Designing a minibinder for an Acetobacter tail assembly chaperone

The target is a tail assembly chaperone from Acetobacter, or possibly one domain of it: MARLTTFTRNATSVAQGAPVVVGPEGDSFTITTRGFTDAYVDRLWALRRTATIRYNTGLSANETPVSPDALPPSIEDGCVAQAMAEKCLIGVDGLDGDDGAPVTIEQFCELIQHRENRPLLALAMQAAGSVGRATKALLESAEKN

The starting minibinder is: DDDAFDKFFRRFQEAVRRYLEVEAAGDDSEESEEEAERLWRMMKKLFRLMSEDFSEYYRRFRA

The two are predicted to dock like this:
């Protein structure tokens, strides 16, 4: 018997997030994240616009301003990491630092801002994509009803 | 039933897998670094396309 509670839980999962196991066998951990939302998309574009203005303000008079689609990659990656931190990422479990202490979500969100930690950002993107794909599949099934 | 989102998602998952393999190998050659950058750009593009497509779909479903 398919009821509202099945659908409500999945809509809540998009809004509240869901846990996703990431990483290779033996070094896996859990990222709790929301999937894709209009909040994430809107925030990312706002961050890119602000970053573009700041970057162009720092140019000399004979340099050509860039559009948001032409930001330097490191700046663009920072916008993605920040939008994910603000709108998607909720928790991290099972990831320990070199000192053996658990990495907190606040620490994780800081780590992904740095280029040397791009594999962590890739795992975060994978987790968010998985939540989004699962939610889309469920919504499509409900539409077919 | 292969809509654009599903094609993007499959390519995204493969790009992530390949990217993580290249980074885990630890090869510092110029070729390896170029491949990692290509995969990273592909991952970002696909993630953006999926996020924009689903964001629009989700908003309509809730409305």
């Amino acid at each position: 018997m398919a009821r509202l509670t099945t659908f409500t839980r999945n809509a809540t999962s998009v809004a509240q997030g869901a846990p996703v196991v990431v990483g290779p066998e033996g070094d896996s951990f859990t990222i709790t994240t929301r999937g894709f939302t209009d909040a994430y998309v809107d925030r990312l574009w706002a961050l890119r616009r602000t970053a573009t203005i700041r970057y162009n303000t720092g140019l000399s008079a004979n340099e050509t301003p860039v559009s948001p689609d032409a930001l330097p990659p490191s700046i663009e990656d920072g916008c993605v990491a920040q939008a994910m931190a603000e709108k998607c990422l909720i928790g991290v479990d099972g990831l320990d630092g070199d000192d053996g202490a658990p990495v907190t979500i606040e620490q994780f969100c800081e780590l992904i801002q740095h280029r040397e930690n791009r594999p962590l950002l890739a795992l975060a993107m994978q987790a968010a994509g998985s939540v989004g794909r699962a939610t889309k599949a469920l919504l499509e099934s409900a539409e077919k009803n | 039933d292969d809509d654009a989102f599903d094609k993007f998602f499959r390519r995204f998952q493969e790009a992530v897998r390949r990217y993580l393999e290249v980074e885990a190998a630890g090869d510092d050659s110029e070729e390896s670094e170029e491949e990692a950058e290509r995969l990273w750009r592909m991952m970002k593009k696909l993630f953006r396309l999926m996020s924009e497509d689903f964001s629009e779909y989700y908003r309509r479903f809730r409305a």

Every structure and binding outcome here is a prediction drawn from a modelled interface, not a measurement.

The first variant makes Glu52Trp and Ser55Val in the binder's second helix, and the modelled interface deteriorates sharply. Trp52 only grazes target Trp45, much as the glutamate did, and Val55 meets target Val41 just as the serine did. The added hydrophobic bulk finds no new partner, while binder Phe5 and Phe47 lose contact with target Phe36 and Ala128, respectively. The starting design remains the current lead.

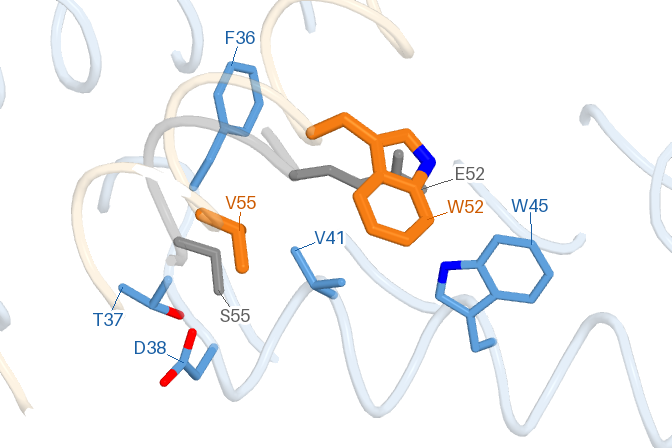
Ser55Val and Glu52Trp near target Val41 and Trp45, with old side chains in gray, new ones in orange and target residues in blue. Dashes in these pictures mark polar contacts in a single prediction; the description keeps to bonds found in a majority of the models.

With Phe54Tyr, Tyr57Phe and Tyr58Arg, farther along that helix, predicted binding is essentially unchanged. Tyr54 stays against target Phe36, Thr135 and Lys136. Phe57 gives up a hydrogen bond to target Glu143 but reaches Lys136, and Arg58 still touches target Leu139. This patch seems to accept some variation, and the lead stands.

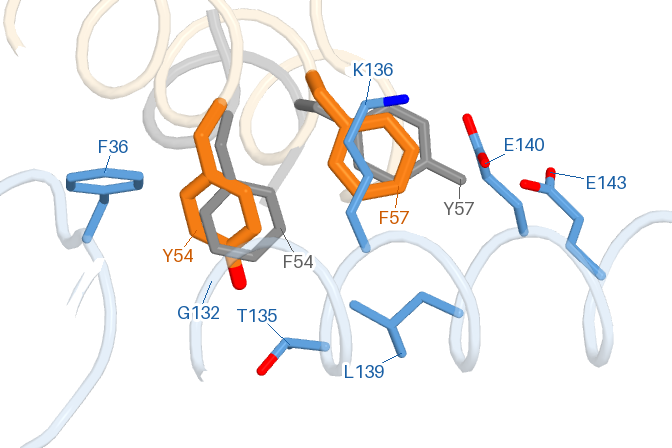
Phe54Tyr and Tyr57Phe beside target Phe36, Lys136, Leu139 and Glu143.

Asp3Tyr, Gln13Tyr and Arg48Gln give a variant predicted to bind more weakly. Gln48 turns a like-charge encounter with the target's own Arg48 into a hydrogen bond, and Tyr13 settles against target Gln126. However, the binder's opening loop loses the salt bridge from Asp3 to target Lys136, and the whole binder shifts. These costs may outweigh the local gains.

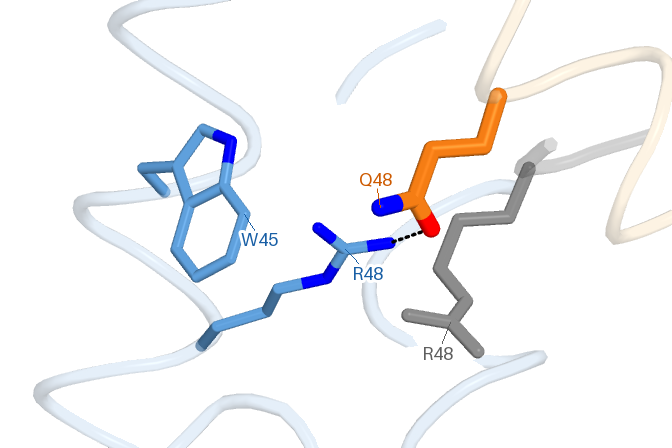
Arg48Gln near the target's Trp45 and Arg48.

Asp6Met and Tyr19His, both in the first helix, greatly reduce predicted binding. Met6 lies along target Arg133 but cannot form the aspartate's salt bridge, and the smaller, more polar His19 touches target Arg118 instead of Ala122. The lost charge pair is a plausible cause, though the two effects cannot be separated.

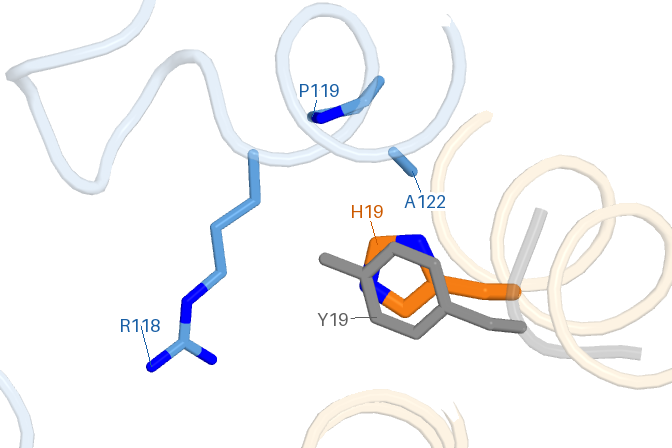
Tyr19His beside target Arg118, Pro119 and Ala122.

Two charge reversals, Glu23Lys and Lys44Glu, make the modelled interface much worse. Lys23 retains the contact with target Pro119. In the second helix, Lys44 had formed salt bridges with target Glu76 and Asp77, whereas Glu44 puts a negative charge beside Asp77. Trading attraction for repulsion is the likeliest explanation.

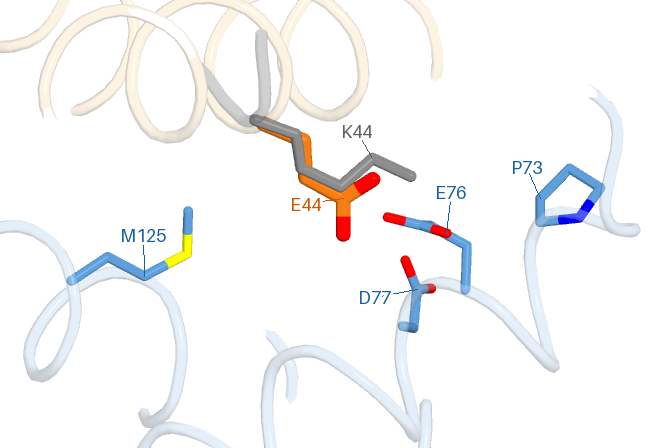
Lys44Glu facing target Glu76 and Asp77.

The variant with Phe5His, Glu52Asn and Phe61Met is predicted to bind far more weakly. Phe5, in the first helix, had rested against target Phe36, Arg133 and Lys136, but histidine merely brushes Arg133. Asn52 has no lasting partner, and Met61 leaves target Leu139 and Glu143. A smaller, more polar ring may cover the surface at position 5 poorly.

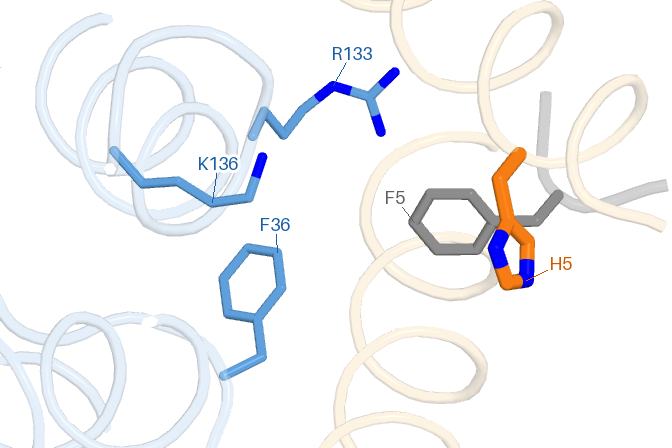
Phe5His near target Phe36, Arg133 and Lys136.

Phe12Trp, Leu20Met and Lys44Tyr reduce predicted binding. Trp12 adds target Gly129 to its contacts with Met125 and Gln126, and Met20 stays on target Pro119 and Leu123. Tyr44 exchanges the lysine's salt bridges for a hydrogen bond to target Glu76 and contact with Val80 and Met125. The binder shifts, and its Trp40 loses a hydrogen bond to target Asp77. New nonpolar contacts apparently do not make up for disturbing this acidic patch.

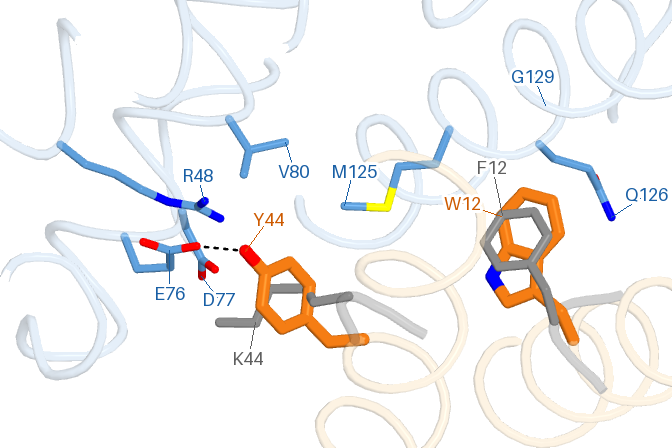
Lys44Tyr and Phe12Trp with target Glu76, Asp77, Val80, Met125 and Gln126.

Phe9Leu with Phe61Met leaves predicted binding about level, and the lead is kept. In a shifted pose, Leu9 holds target Gly129 but lets go of Ser130 and Arg133, while Met61 makes no persistent contact. Neither ring looks essential, which suggests that Phe61Met was not the main problem when it accompanied Phe5His.

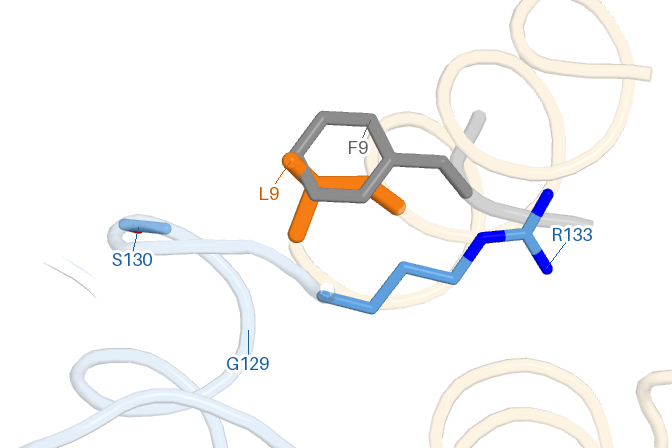
Phe9Leu beside target Gly129, Ser130 and Arg133.

With Phe5Tyr, Phe47Trp and Ser55Gln, the modelled interface improves. Tyr5 keeps the old ring's contacts, adds target Gly132 and hydrogen bonds to the backbone of Gly129, which has no side chain to block the approach. Trp47 sits among target Phe36, Met84, Met125 and Ala128 and gains a hydrogen bond to Tyr40. Gln55 stays on target Val41 while hydrogen bonding to the Phe36 backbone. Each mutation adds a polar anchor while preserving nonpolar contact, though none can be credited alone. This variant becomes the current lead.

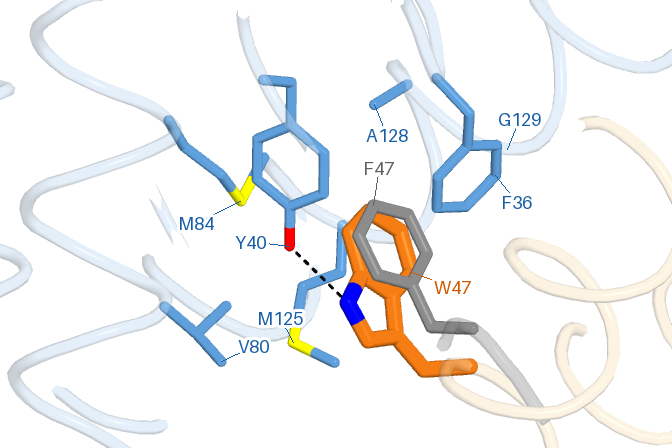
Phe47Trp among target Phe36, Tyr40, Met84, Met125 and Ala128.

Adding Phe9Leu, Tyr19Phe and Phe61Leu makes little difference to predicted binding. Leu9 loses target Ser130, Leu61 retains target Leu139 but not Glu143, and Phe19 meets target Arg118 and Pro119 as the tyrosine did. Positions 9 and 61 again appear tolerant, but the mutations are not carried forward.

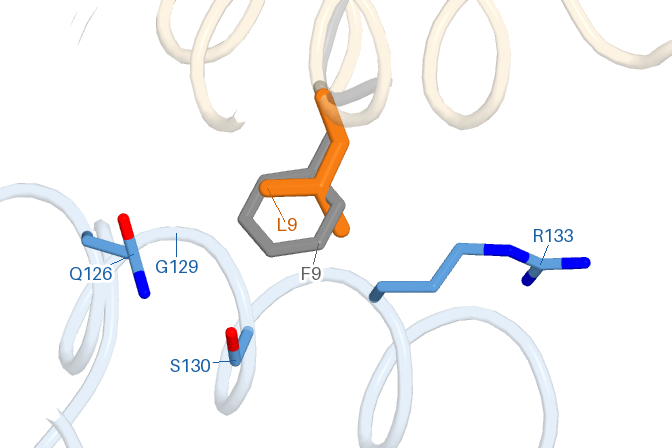
Phe9Leu near target Gln126, Gly129, Ser130 and Arg133.

Predicted binding falls steeply with Tyr5Trp, Phe9Met and Glu37Ala. The variant cannot be placed reliably on the target, so its contacts are unknown. It removes the hydroxyl that bonded to target Gly129, the ring at position 9, and the glutamate that paired with target Arg115 and Arg118. Any of these could contribute.

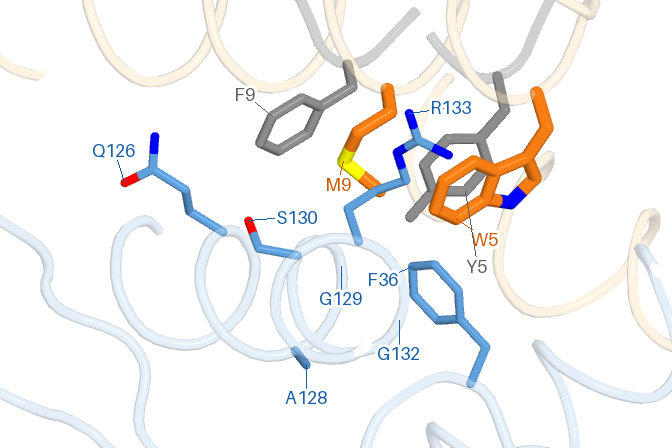
Tyr5Trp and Phe9Met near target Phe36, Gly129 and Arg133.

Tyr5Trp, Asp6Asn and Tyr58Ala are together predicted to bind much worse than the lead. Trp5 touches target Phe36 and Arg133 but loses Gly132, Lys136 and the bond to Gly129. Asn6 reduces the salt bridge with target Arg133 to a hydrogen bond. Tyr58 had made only glancing contact, so the first-helix changes are the likelier causes.

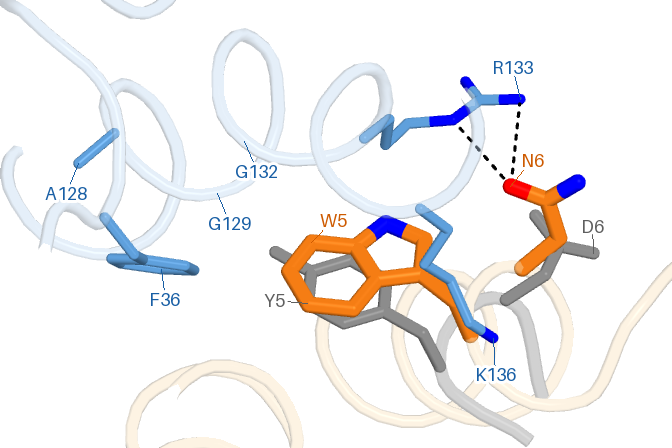
Tyr5Trp and Asp6Asn beside target Phe36, Gly129, Arg133 and Lys136.

The modelled interface deteriorates with Phe9His, Trp47Thr and Phe61Leu. His9 and Leu61 preserve their predecessors' contacts, but the small Thr47 no longer reaches target Met84, Ala128 or Tyr40. Binder Tyr5, Met50 and Phe54 also come away from target Phe36, suggesting that a large ring at position 47 supports the surrounding cluster.

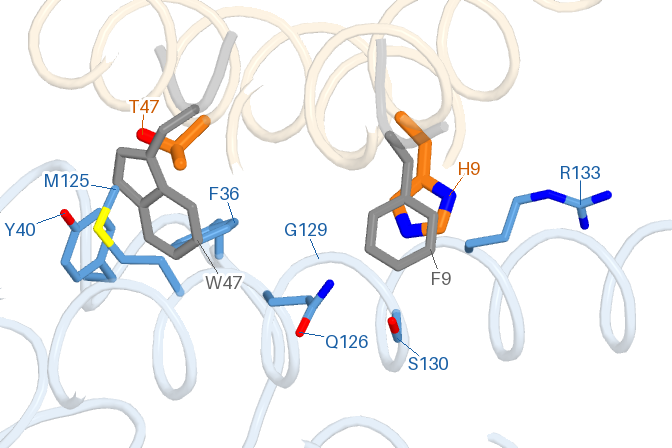
Trp47Thr and Phe9His with target Phe36, Tyr40, Met125 and Gly129.

Tyr19Phe and Tyr57Phe yield a variant predicted to bind more tightly, and it becomes the current lead. Phe19 keeps target Arg118 and Pro119, and binder Glu23 regains contact with Pro119. Phe57 stays against target Lys136, Leu139 and Glu140 while losing hydrogen bonds to Glu143 and the Glu140 backbone. The rings seem to matter more than their hydroxyls, but the contacts do not clearly explain the gain, and each mutation appeared earlier in a neutral combination.

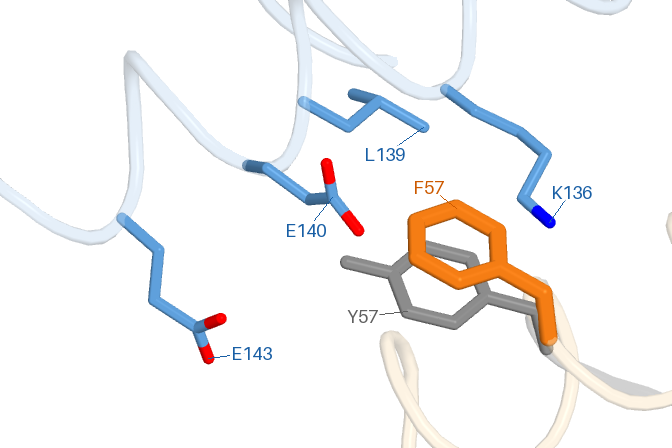
Tyr57Phe against target Lys136, Leu139, Glu140 and Glu143.

Pairing Tyr5Trp with Trp47Thr strongly reduces predicted binding. Trp5 loses target Phe36 and the bond to Gly129, and Thr47 again leaves target Met84, Ala128 and Tyr40. Every variant carrying Trp5 has fared much worse, always alongside other mutations, which suggests that tryptophan cannot reproduce the tyrosine's fit.

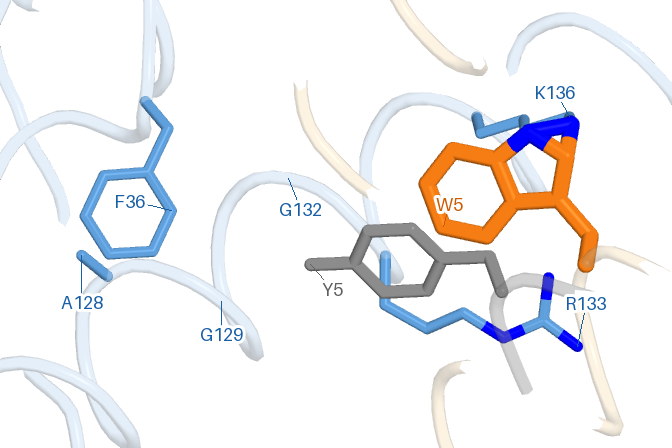
Tyr5Trp near target Phe36, Gly129, Gly132 and Lys136.

With Tyr5Phe and Asp6Trp, the binder is predicted to bind far more weakly. Phe5 loses the bond to target Gly129 and contact with Arg133 and Lys136, while Trp6 lies against target Gly132 with no salt bridge to Arg133. Methionine, asparagine and tryptophan at position 6 have all accompanied large losses, pointing to the value of its negative charge.

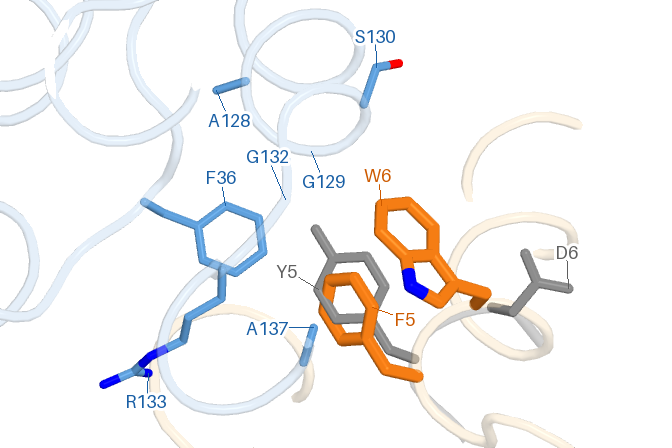
Tyr5Phe and Asp6Trp near target Phe36, Gly129, Gly132 and Arg133.

Leu20Lys and Phe54Tyr cause a large drop in predicted binding, and no dependable pose emerges. Tyr54 was tolerated in an earlier design, so suspicion falls on Lys20, which puts a charge where leucine met the nonpolar target residues Pro119 and Leu123.

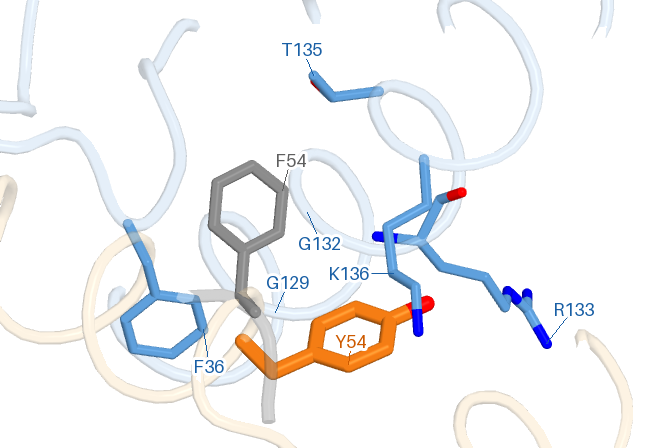
Phe54Tyr, overlaid on the earlier design's pose, near target Phe36, Gly132, Thr135 and Lys136.

Phe12Ile, Glu23Ala and Lys44Ser likewise leave predicted binding greatly reduced and the binder's placement uncertain. The variant removes a ring that lay against target Met125 and Gln126, shortens the side chain touching target Pro119, and gives up the charge paired with target Asp77. The blame cannot be divided, although every replacement of Lys44 has come with a loss.

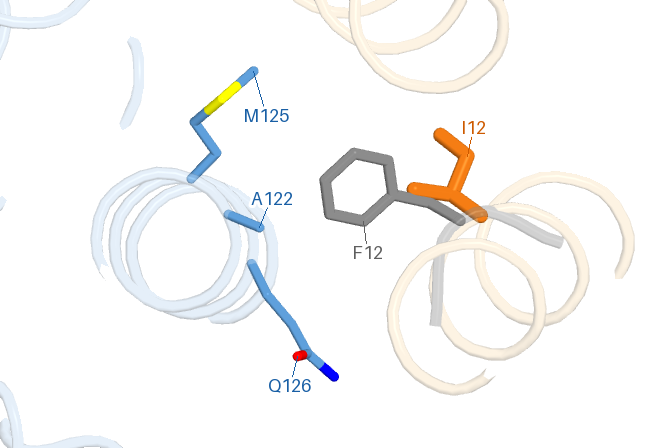
Phe12Ile beside target Ala122, Met125 and Gln126.

With Phe57Glu and Tyr58Lys, the variant is predicted to bind worse. Lys58 gains a salt bridge to target Asp38, but both positions lose target Leu139, and Glu57 sits near the like charge of target Glu140. Arginine was tolerated at position 58, so the glutamate is the more likely cause.

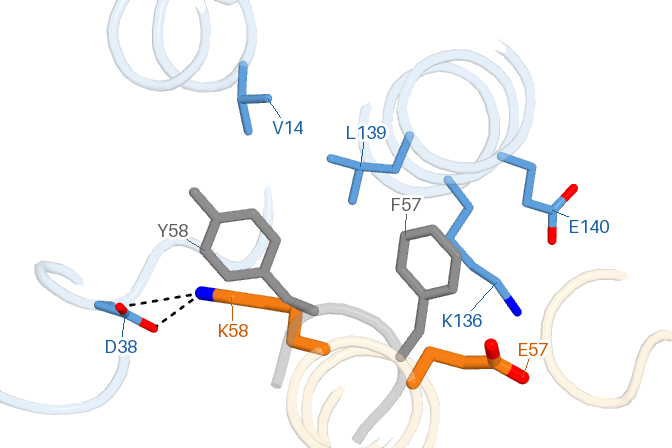
Phe57Glu and Tyr58Lys near target Asp38, Lys136, Leu139 and Glu140.

The best design overall carries Phe5Tyr, Tyr19Phe, Phe47Trp, Ser55Gln and Tyr57Phe, and is predicted to bind better than the start, with a confidently modelled interface: DDDAYDKFFRRFQEAVRRFLEVEAAGDDSEESEEEAERLWRMMKKLWRLMSEDFQEFYRRFRA

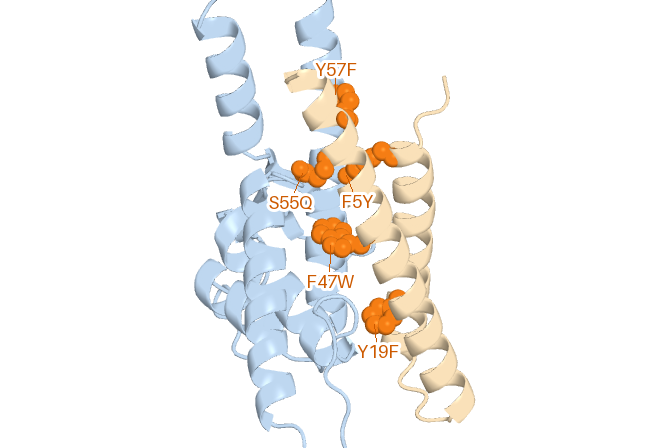
The final complex, with the target in pale blue, the binder in pale orange and the mutated side chains as orange spheres.

The predictions favor a binder that surrounds target Phe36 with aromatic side chains and anchors them with hydrogen bonds. That means tyrosine at binder position 5, reaching the target's Gly129 backbone, tryptophan at 47, bonding to target Tyr40, and a ring at 54, with glutamine at 55 bonding to the Phe36 backbone. They also favor keeping binder Phe12, Phe19, Leu20 and Trp40 along the target surface from Arg118 to Gln126, and Phe57 on target Leu139.

Around this core, the models prefer complementary charges: binder Asp6 with target Arg133 and binder Lys44 with target Asp77, and more tentatively binder Asp3 and Glu37 with target Lys136 and Arg118. Binder positions 9, 58 and 61 look more forgiving. Since mutations were always tried in groups, single-position preferences remain inferences, but the predictions argue against histidine or tryptophan at 5, a small residue at 47, a charge at 20, a negative charge at 44 or 57, and trading salt bridges for hydrophobic bulk.